The target was an ArsR family transcriptional regulator from Haloarcula.

Target sequence: MSEDPQSSEIYALLDDKYARAILTATDTTAKSAKELSDECDASLPTIYRRTERLIDCGLLEEQTKFEEEGHHHSVYKARLRRLTIELENNELKIDIEERPAEKMADRFTNIWGEL

Starting antibody Fv, numbered sequentially along each chain: VH: EVQLVESGGGLVQPGGSLRLSCAASGFTLSGYQMHWVRQAPGKGLEWVASIISYFGATSYADSVKGRFTISADTSKNTAYLQMNSLRAEDTAVYYCARDDSRIEPDGLIVSIKPIDYWGQGTLVTVSS VL: DIQMTQSPSSLSASVGDRVTITCRASQSIIRYLAWYQQKPGKAPKLLIYSATSLQSGVPSRFSGSRSGTDFTLTISSLQPEDFATYYCQQYRSFLLTFGQGTKVEIK

Computed backbone of the complex, before any changes:
Amino acid sequence: MSEDPQSSEIYALLDDKYARAILTATDTTAKSAKELSDECDASLPTIYRRTERLIDCGLLEEQTKFEEEGHHHSVYKARLRRLTIELENNELKIDIEERPAEKMADRFTNIWGEL
Amino acid sequence: EVQLVESGGGLVQPGGSLRLSCAASGFTLSGYQMHWVRQAPGKGLEWVASIISYFGATSYADSVKGRFTISADTSKNTAYLQMNSLRAEDTAVYYCARDDSRIEPDGLIVSIKPIDYWGQGTLVTVSS
Amino acid sequence: DIQMTQSPSSLSASVGDRVTITCRASQSIIRYLAWYQQKPGKAPKLLIYSATSLQSGVPSRFSGSRSGTDFTLTISSLQPEDFATYYCQQYRSFLLTFGQGTKVEIK
Repeated sequence: MSEDPQSSEIYALLDDKYARAILTATDTTAKSAKELSDECDASLPTIYRRTERLIDCGLLEEQTKFEEEGHHHSVYKARLRRLTIELENNELKIDIEERPAEKMADRFTNIWGEL
Repeated sequence: EVQLVESGGGLVQPGGSLRLSCAASGFTLSGYQMHWVRQAPGKGLEWVASIISYFGATSYADSVKGRFTISADTSKNTAYLQMNSLRAEDTAVYYCARDDSRIEPDGLIVSIKPIDYWGQGTLVTVSS
Repeated sequence: DIQMTQSPSSLSASVGDRVTITCRASQSIIRYLAWYQQKPGKAPKLLIYSATSLQSGVPSRFSGSRSGTDFTLTISSLQPEDFATYYCQQYRSFLLTFGQGTKVEIK
């Protein structure tokens, strides 16, 4: 029996202290790589290597934050809500339940409608 | 229901100008990223320009830089493509499109999403 | 700019065949890749986003996969309505780029 390559990567990420720290730090608030570097006491390259892997597995979402004068940078927010591992038919199965997308139209409608 | 309706296409001579409009309904245009994508007859899709009107952020393909200008009038919920110095190779069906890159009102944050809604296109023909 | 190299440019297949279309990015785009279907005279339709995620309302015979910068769209059992041109598109960069397209013809 061999594991699916994506399943193996998910196990590796959940075993990684920086990947777990990034997920917990971005549970409710999107954060930049610099903010994560400071909070996780890790170098920027260390943060980028984990964020890319986490995004690739669907555990983390990358977003763009805009600043004054049109400058922008990436911020990251956890998408993991629940991970279920089942042993069935001589196979470990991983199911990732991601957070539901927020209803952005409802949020924008409420704000814009009140203007 | 999300709808995008392009207009303003037609026949124009080389070196001429044309302005395309994209009337949006079912959503507030300023909350999303808008695109123009073109397709020459019998050819593939080519991205042309994008705008996030809330931030005034625009992007252009190299093939149109300096000749085309994307803009939006949020009071009319309409995006525009001003096309100047038109060439024969600009002949194409021009699609207006939206992605789901919604703007977070609280944090100036835009999600990274694919194009998910397209208009039906408007034909621009550049010919003598 | 990120270039998307799509192959083949066209293919012929019979109803029921497994069809694969490939797309290669010139640099890492993580999983920010979409697949579109376009039928003649119509606007493109989103099939797959985030490299592997099936858009709502798209039949389960369509699937996407990724290996590094190589991406694949698979139709597990080709149906007559799948005659169309297919495009990959990266959205990692604000400078969006499409592959050249693959025309799928029914034999």

All structures and effects described here were predicted, and none came from measurement.

## Round 1: heavy F55W

Heavy F55W enlarged a CDR-H2 aromatic that rested against target F66. The variant was a poorer predicted binder, so the starting sequence remained the working design. It could not be placed reliably on the target, leaving no new contacts to inspect. Possibly the bulkier indole did not fit among the other side chains gathered around target F66.

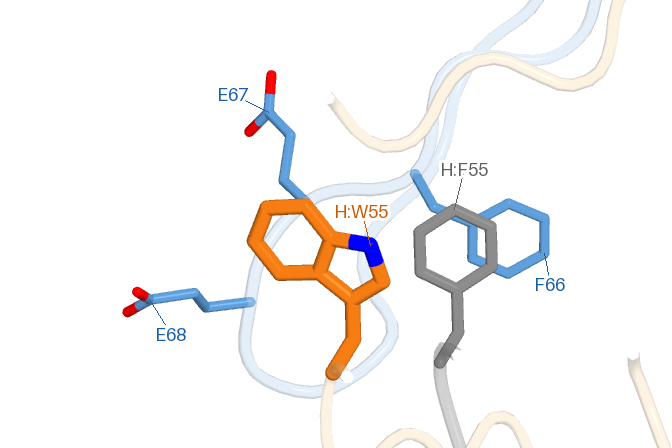
Heavy F55W is shown with the old side chain in gray, the new one in orange, and target F66, E67 and E68 in blue. The close-ups each come from a single predicted structure, whose polar contacts are dashed; the text counts only contacts that most of the models share.

## Round 2: heavy P105L + V110P

Both mutations lay in CDR-H3, where heavy P105 touched target I111, and heavy V110 lay against target F66 while sharing a backbone hydrogen bond with target T64. The pair was predicted to be damaging and was dropped. No dependable binding geometry emerged. Proline lacks an amide hydrogen and restricts the backbone, so heavy V110P may have disrupted pairing with the target strand, although this round alone could not separate the mutations.

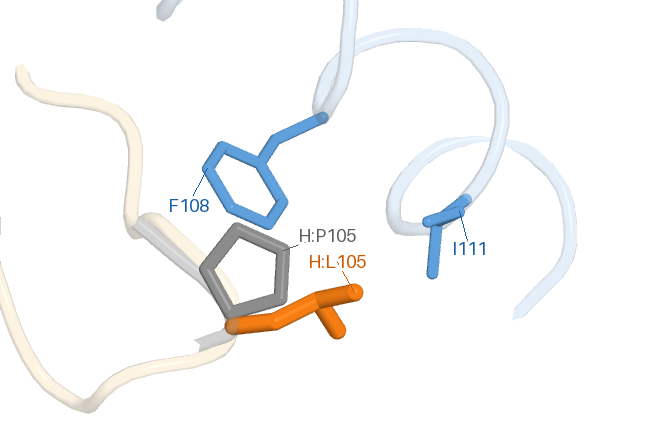
Heavy P105L is shown beside target F108 and I111.

## Round 3: heavy S30V

Heavy S30V replaced a CDR-H1 serine that only grazed target W112. Predicted binding was essentially unchanged, and the serine stayed. Valine made fuller contact with the tryptophan, but packing was lost between heavy L108 and target F66, and between light Y32 and target E62. These changes may have offset each other.

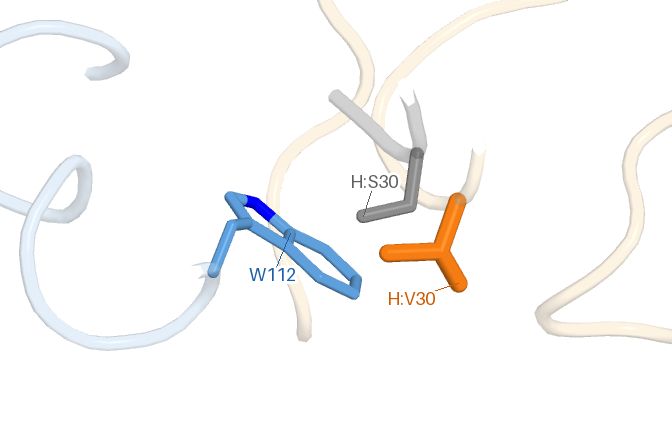
Heavy S30V is shown with target W112.

## Round 4: heavy Y54F

Heavy Y54F removed the hydroxyl from a CDR-H2 tyrosine that leaned on target W112. The mutation was predicted to be tolerated, but was not adopted. Phenylalanine kept the same contact, suggesting that the hydroxyl contributed little.

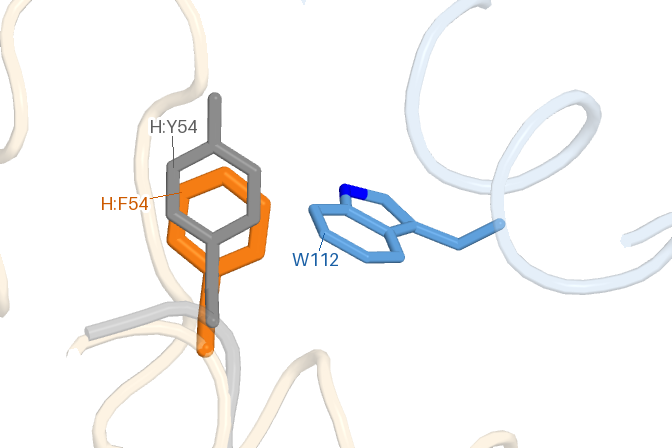
Heavy Y54F appears next to target W112.

## Round 5: heavy P105T

Heavy P105T put a small polar residue in place of the CDR-H3 proline touching target I111. There was neither a predicted gain nor a loss, and the working design stood. The binder shifted on the target, and the threonine just brushed target R107. The proline's hydrophobic contact therefore seemed dispensable.

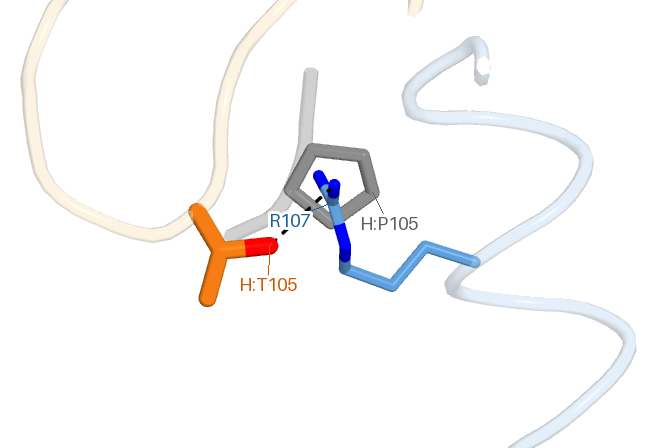
Heavy P105T is shown near target R107, with the old binder superimposed on the new pose.

## Round 6: heavy I103L + P105G

Before these CDR-H3 mutations, heavy I103 had only marginal contact with target F108, while heavy P105 sat against target I111. The variant was a comparable predicted binder and was set aside. The leucine settled on target M104 and the glycine backbone hydrogen-bonded to target R107, but heavy L108 stopped packing against target F66. That loss, or the extra flexibility of glycine, may have cancelled any benefit.

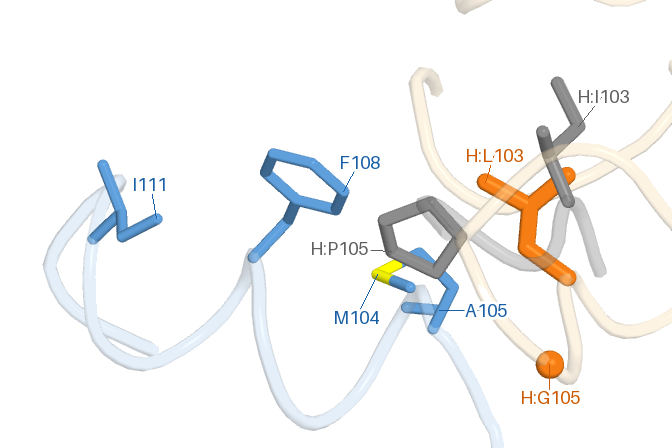
Heavy I103L + P105G is shown with target M104, A105, F108 and I111.

## Round 7: heavy R102K

Heavy R102K kept the positive charge of a CDR-H3 residue lying against target M104 and F108. The predicted effect was neutral, and arginine was retained. Lysine found no persistent partner, which implied that the arginine's packing on this target helix added little.

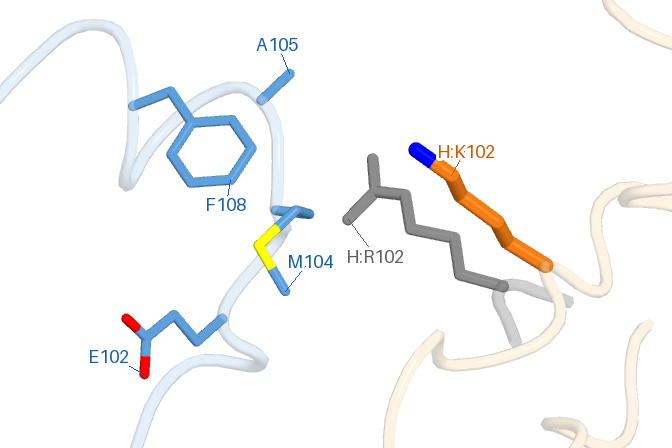
Heavy R102K is drawn alongside target E102, M104, A105 and F108.

## Round 8: heavy D106P

Heavy D106P removed the CDR-H3 carboxylate that formed a salt bridge with target R107. It was predicted to be tolerated, though it was not carried forward. The proline made no lasting target contact. Salt bridges often barely repay the cost of stripping water from their charges, which could explain why this one was not missed.

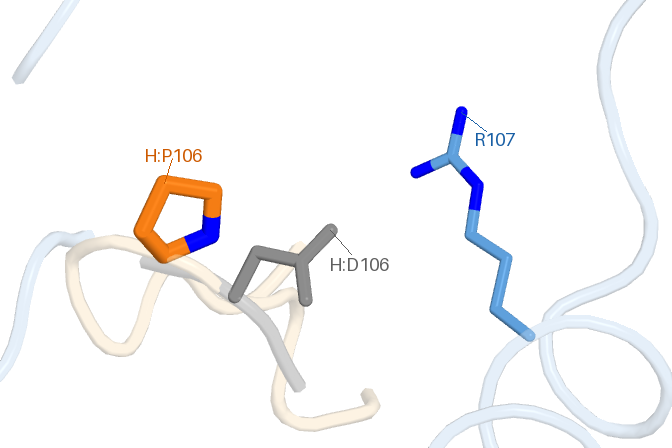
Heavy D106P is shown with target R107.

## Round 9: heavy I52V + light R92H

Heavy I52 in CDR-H2 contacted target F66, and light R92 in CDR-L3 formed a salt bridge with target E62. Mutating them to valine and histidine, respectively, brought a large predicted loss, and both mutations were discarded. The modelled complex was too uncertain to interpret. Valine may have left a gap beside the target ring, and the shorter, mostly neutral histidine probably could not maintain the salt bridge. Either or both could have been responsible.

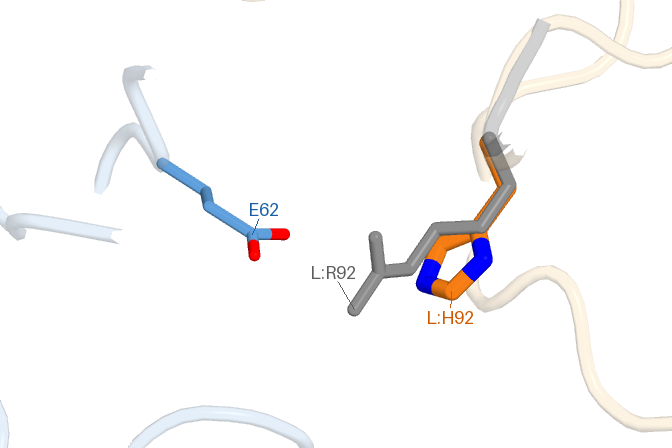
Light R92H is shown near target E62, with the variant superimposed on the earlier design's pose.

## Round 10: heavy Y54R

Heavy Y54R exchanged the CDR-H2 ring on target W112 for a flexible, charged side chain. Predicted binding stayed about level, so the working design did not change. Arginine held no stable contact with the target. Together with round 4, this suggested that neither the hydroxyl nor the ring was needed.

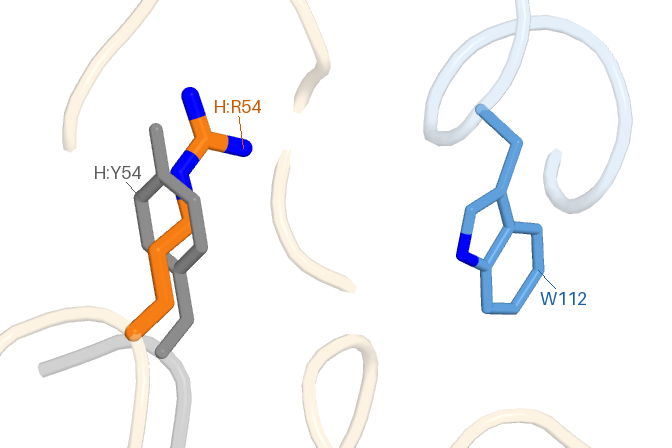
Heavy Y54R is drawn with target W112.

## Round 11: heavy P105L

Heavy P105L, this time alone, replaced the proline that met target I111. The result was neither a better nor a poorer predicted binder, and proline stayed. Leucine preserved the contact. Its tolerance here pointed to heavy V110P as the likely cause of the loss in round 2, although an effect specific to the combination remained possible.

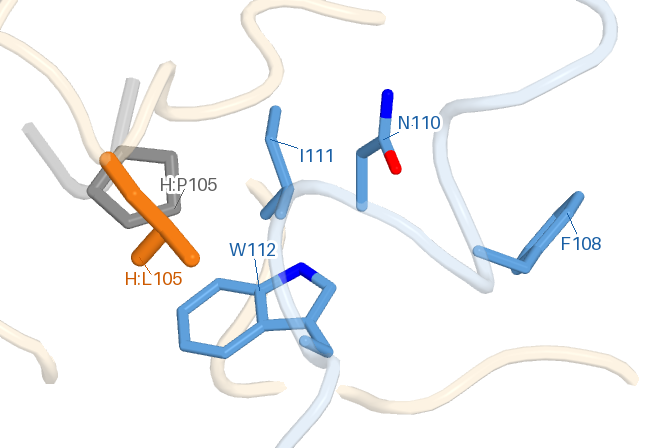
Heavy P105L is shown among target F108, N110, I111 and W112.

## Round 12: light R31I

Light R31I changed a CDR-L1 arginine that hydrogen-bonded to the backbone of target I55 and lay against target D56. It produced a large predicted gain, and the variant became the working design.

Isoleucine packed against both target residues, while neighbouring light I30 lost its contact with target D56. Farther away, heavy R102 gained a salt bridge with target E61 and packing against target E102 and K103. A compact hydrophobic side chain probably suited this helix surface better than a long, flexible arginine, despite the nearby acid. The rearranged heavy chain contacts may also have contributed.

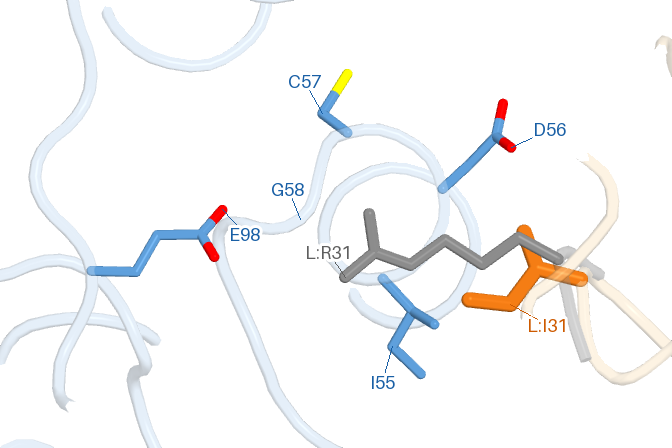
Light R31I is shown with target I55, D56, C57, G58 and E98.

## Round 13: heavy I112K

Heavy I112K introduced a positive charge where CDR-H3 rested on target E62 and Q63. It was predicted to be advantageous and joined light R31I in the working design.

Lysine kept that packing and added a salt bridge to target E62 and a hydrogen bond to target T64. Light Y32 moved its hydrogen bond to the backbone of target E62 and gained contact with target I55. Heavy R102 lost a hydrogen bond to the backbone of target E102, while a potentially repulsive approach between heavy K113 and target R79 disappeared. Lysine likely helped because its hydrocarbon stem stood in for isoleucine while its tip complemented the acid.

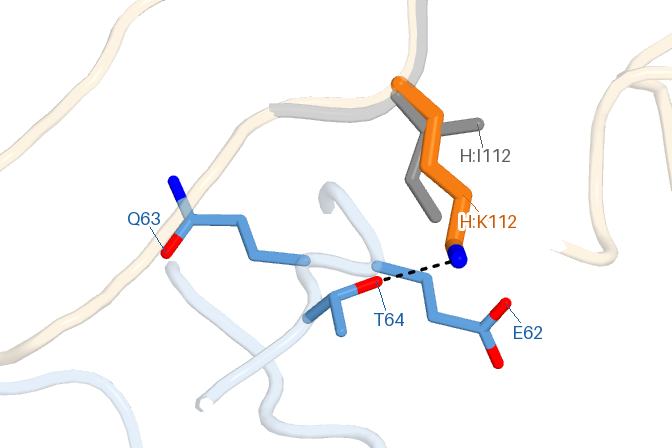
Heavy I112K appears beside target E62, Q63 and T64.

## Round 14: heavy Y54A + G107N

By this point, heavy Y54 in CDR-H2 lay against target M104 and F108, while heavy G107 in CDR-H3 had no regular partner. With alanine and asparagine in their places, the variant was a better predicted binder, and both mutations were kept.

Alanine made no sustained contact, asparagine only skimmed target K65, and heavy R102 lost packing against target A101 and K103. These contacts did not explain the gain, and neither mutation was tested alone.

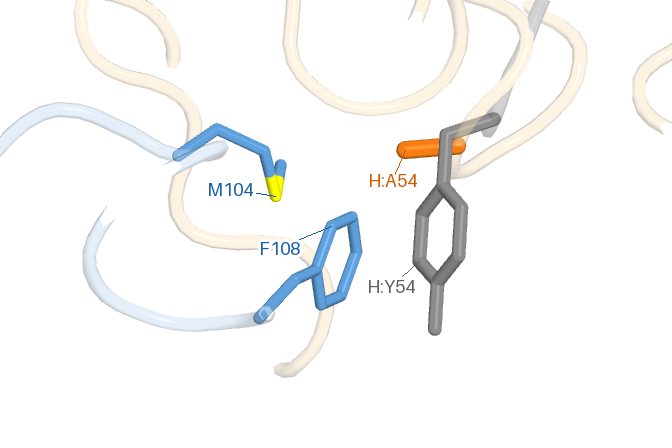
Heavy Y54A is shown with target M104 and F108.

## The final design and what the predictions favored

The best design combined light R31I with heavy Y54A + G107N + I112K. It was a far better predicted binder than the starting Fv, with a confidently modelled interface.

Final sequence: VH: EVQLVESGGGLVQPGGSLRLSCAASGFTLSGYQMHWVRQAPGKGLEWVASIISAFGATSYADSVKGRFTISADTSKNTAYLQMNSLRAEDTAVYYCARDDSRIEPDNLIVSKKPIDYWGQGTLVTVSS VL: DIQMTQSPSSLSASVGDRVTITCRASQSIIIYLAWYQQKPGKAPKLLIYSATSLQSGVPSRFSGSRSGTDFTLTISSLQPEDFATYYCQQYRSFLLTFGQGTKVEIK

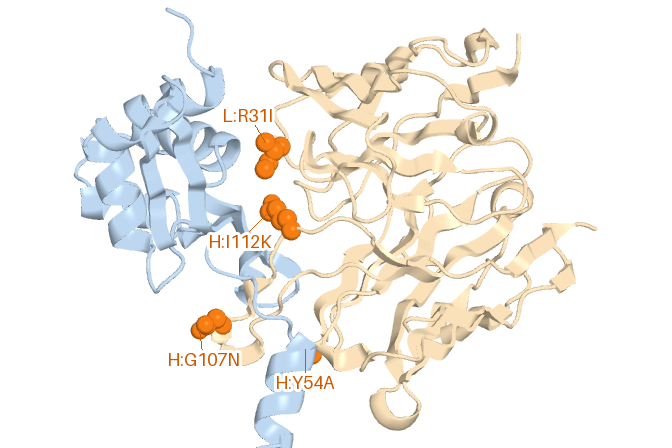
The whole final complex is shown with the target in pale blue, the binder in pale orange, and side chains that differ from the start as orange spheres.

The predictions favored a binder anchored on the target strand from E62 to F66. Heavy L108 and V110 paired their backbones with it, and heavy I109 covered target Q63, K65 and V75. Target F66 was surrounded by hydrophobic side chains from heavy I52, F55, A57, L108 and V110 and light F94.

At target E62, the preference was for long, positively charged side chains, supplied by heavy K112 and light R92. On the nearby helix, it was for hydrophobic packing around target I55 from light I30, I31 and Y32, with framework residue light R66 pairing with target D56. Individual contacts along target M104 to W112 could be traded or lost at little predicted cost.

The predictions argued against enlarging heavy F55 to tryptophan and, less directly, against proline at heavy position 110, where the backbone paired with the target. They also strongly disfavored shortening heavy I52 together with replacing light R92 by histidine.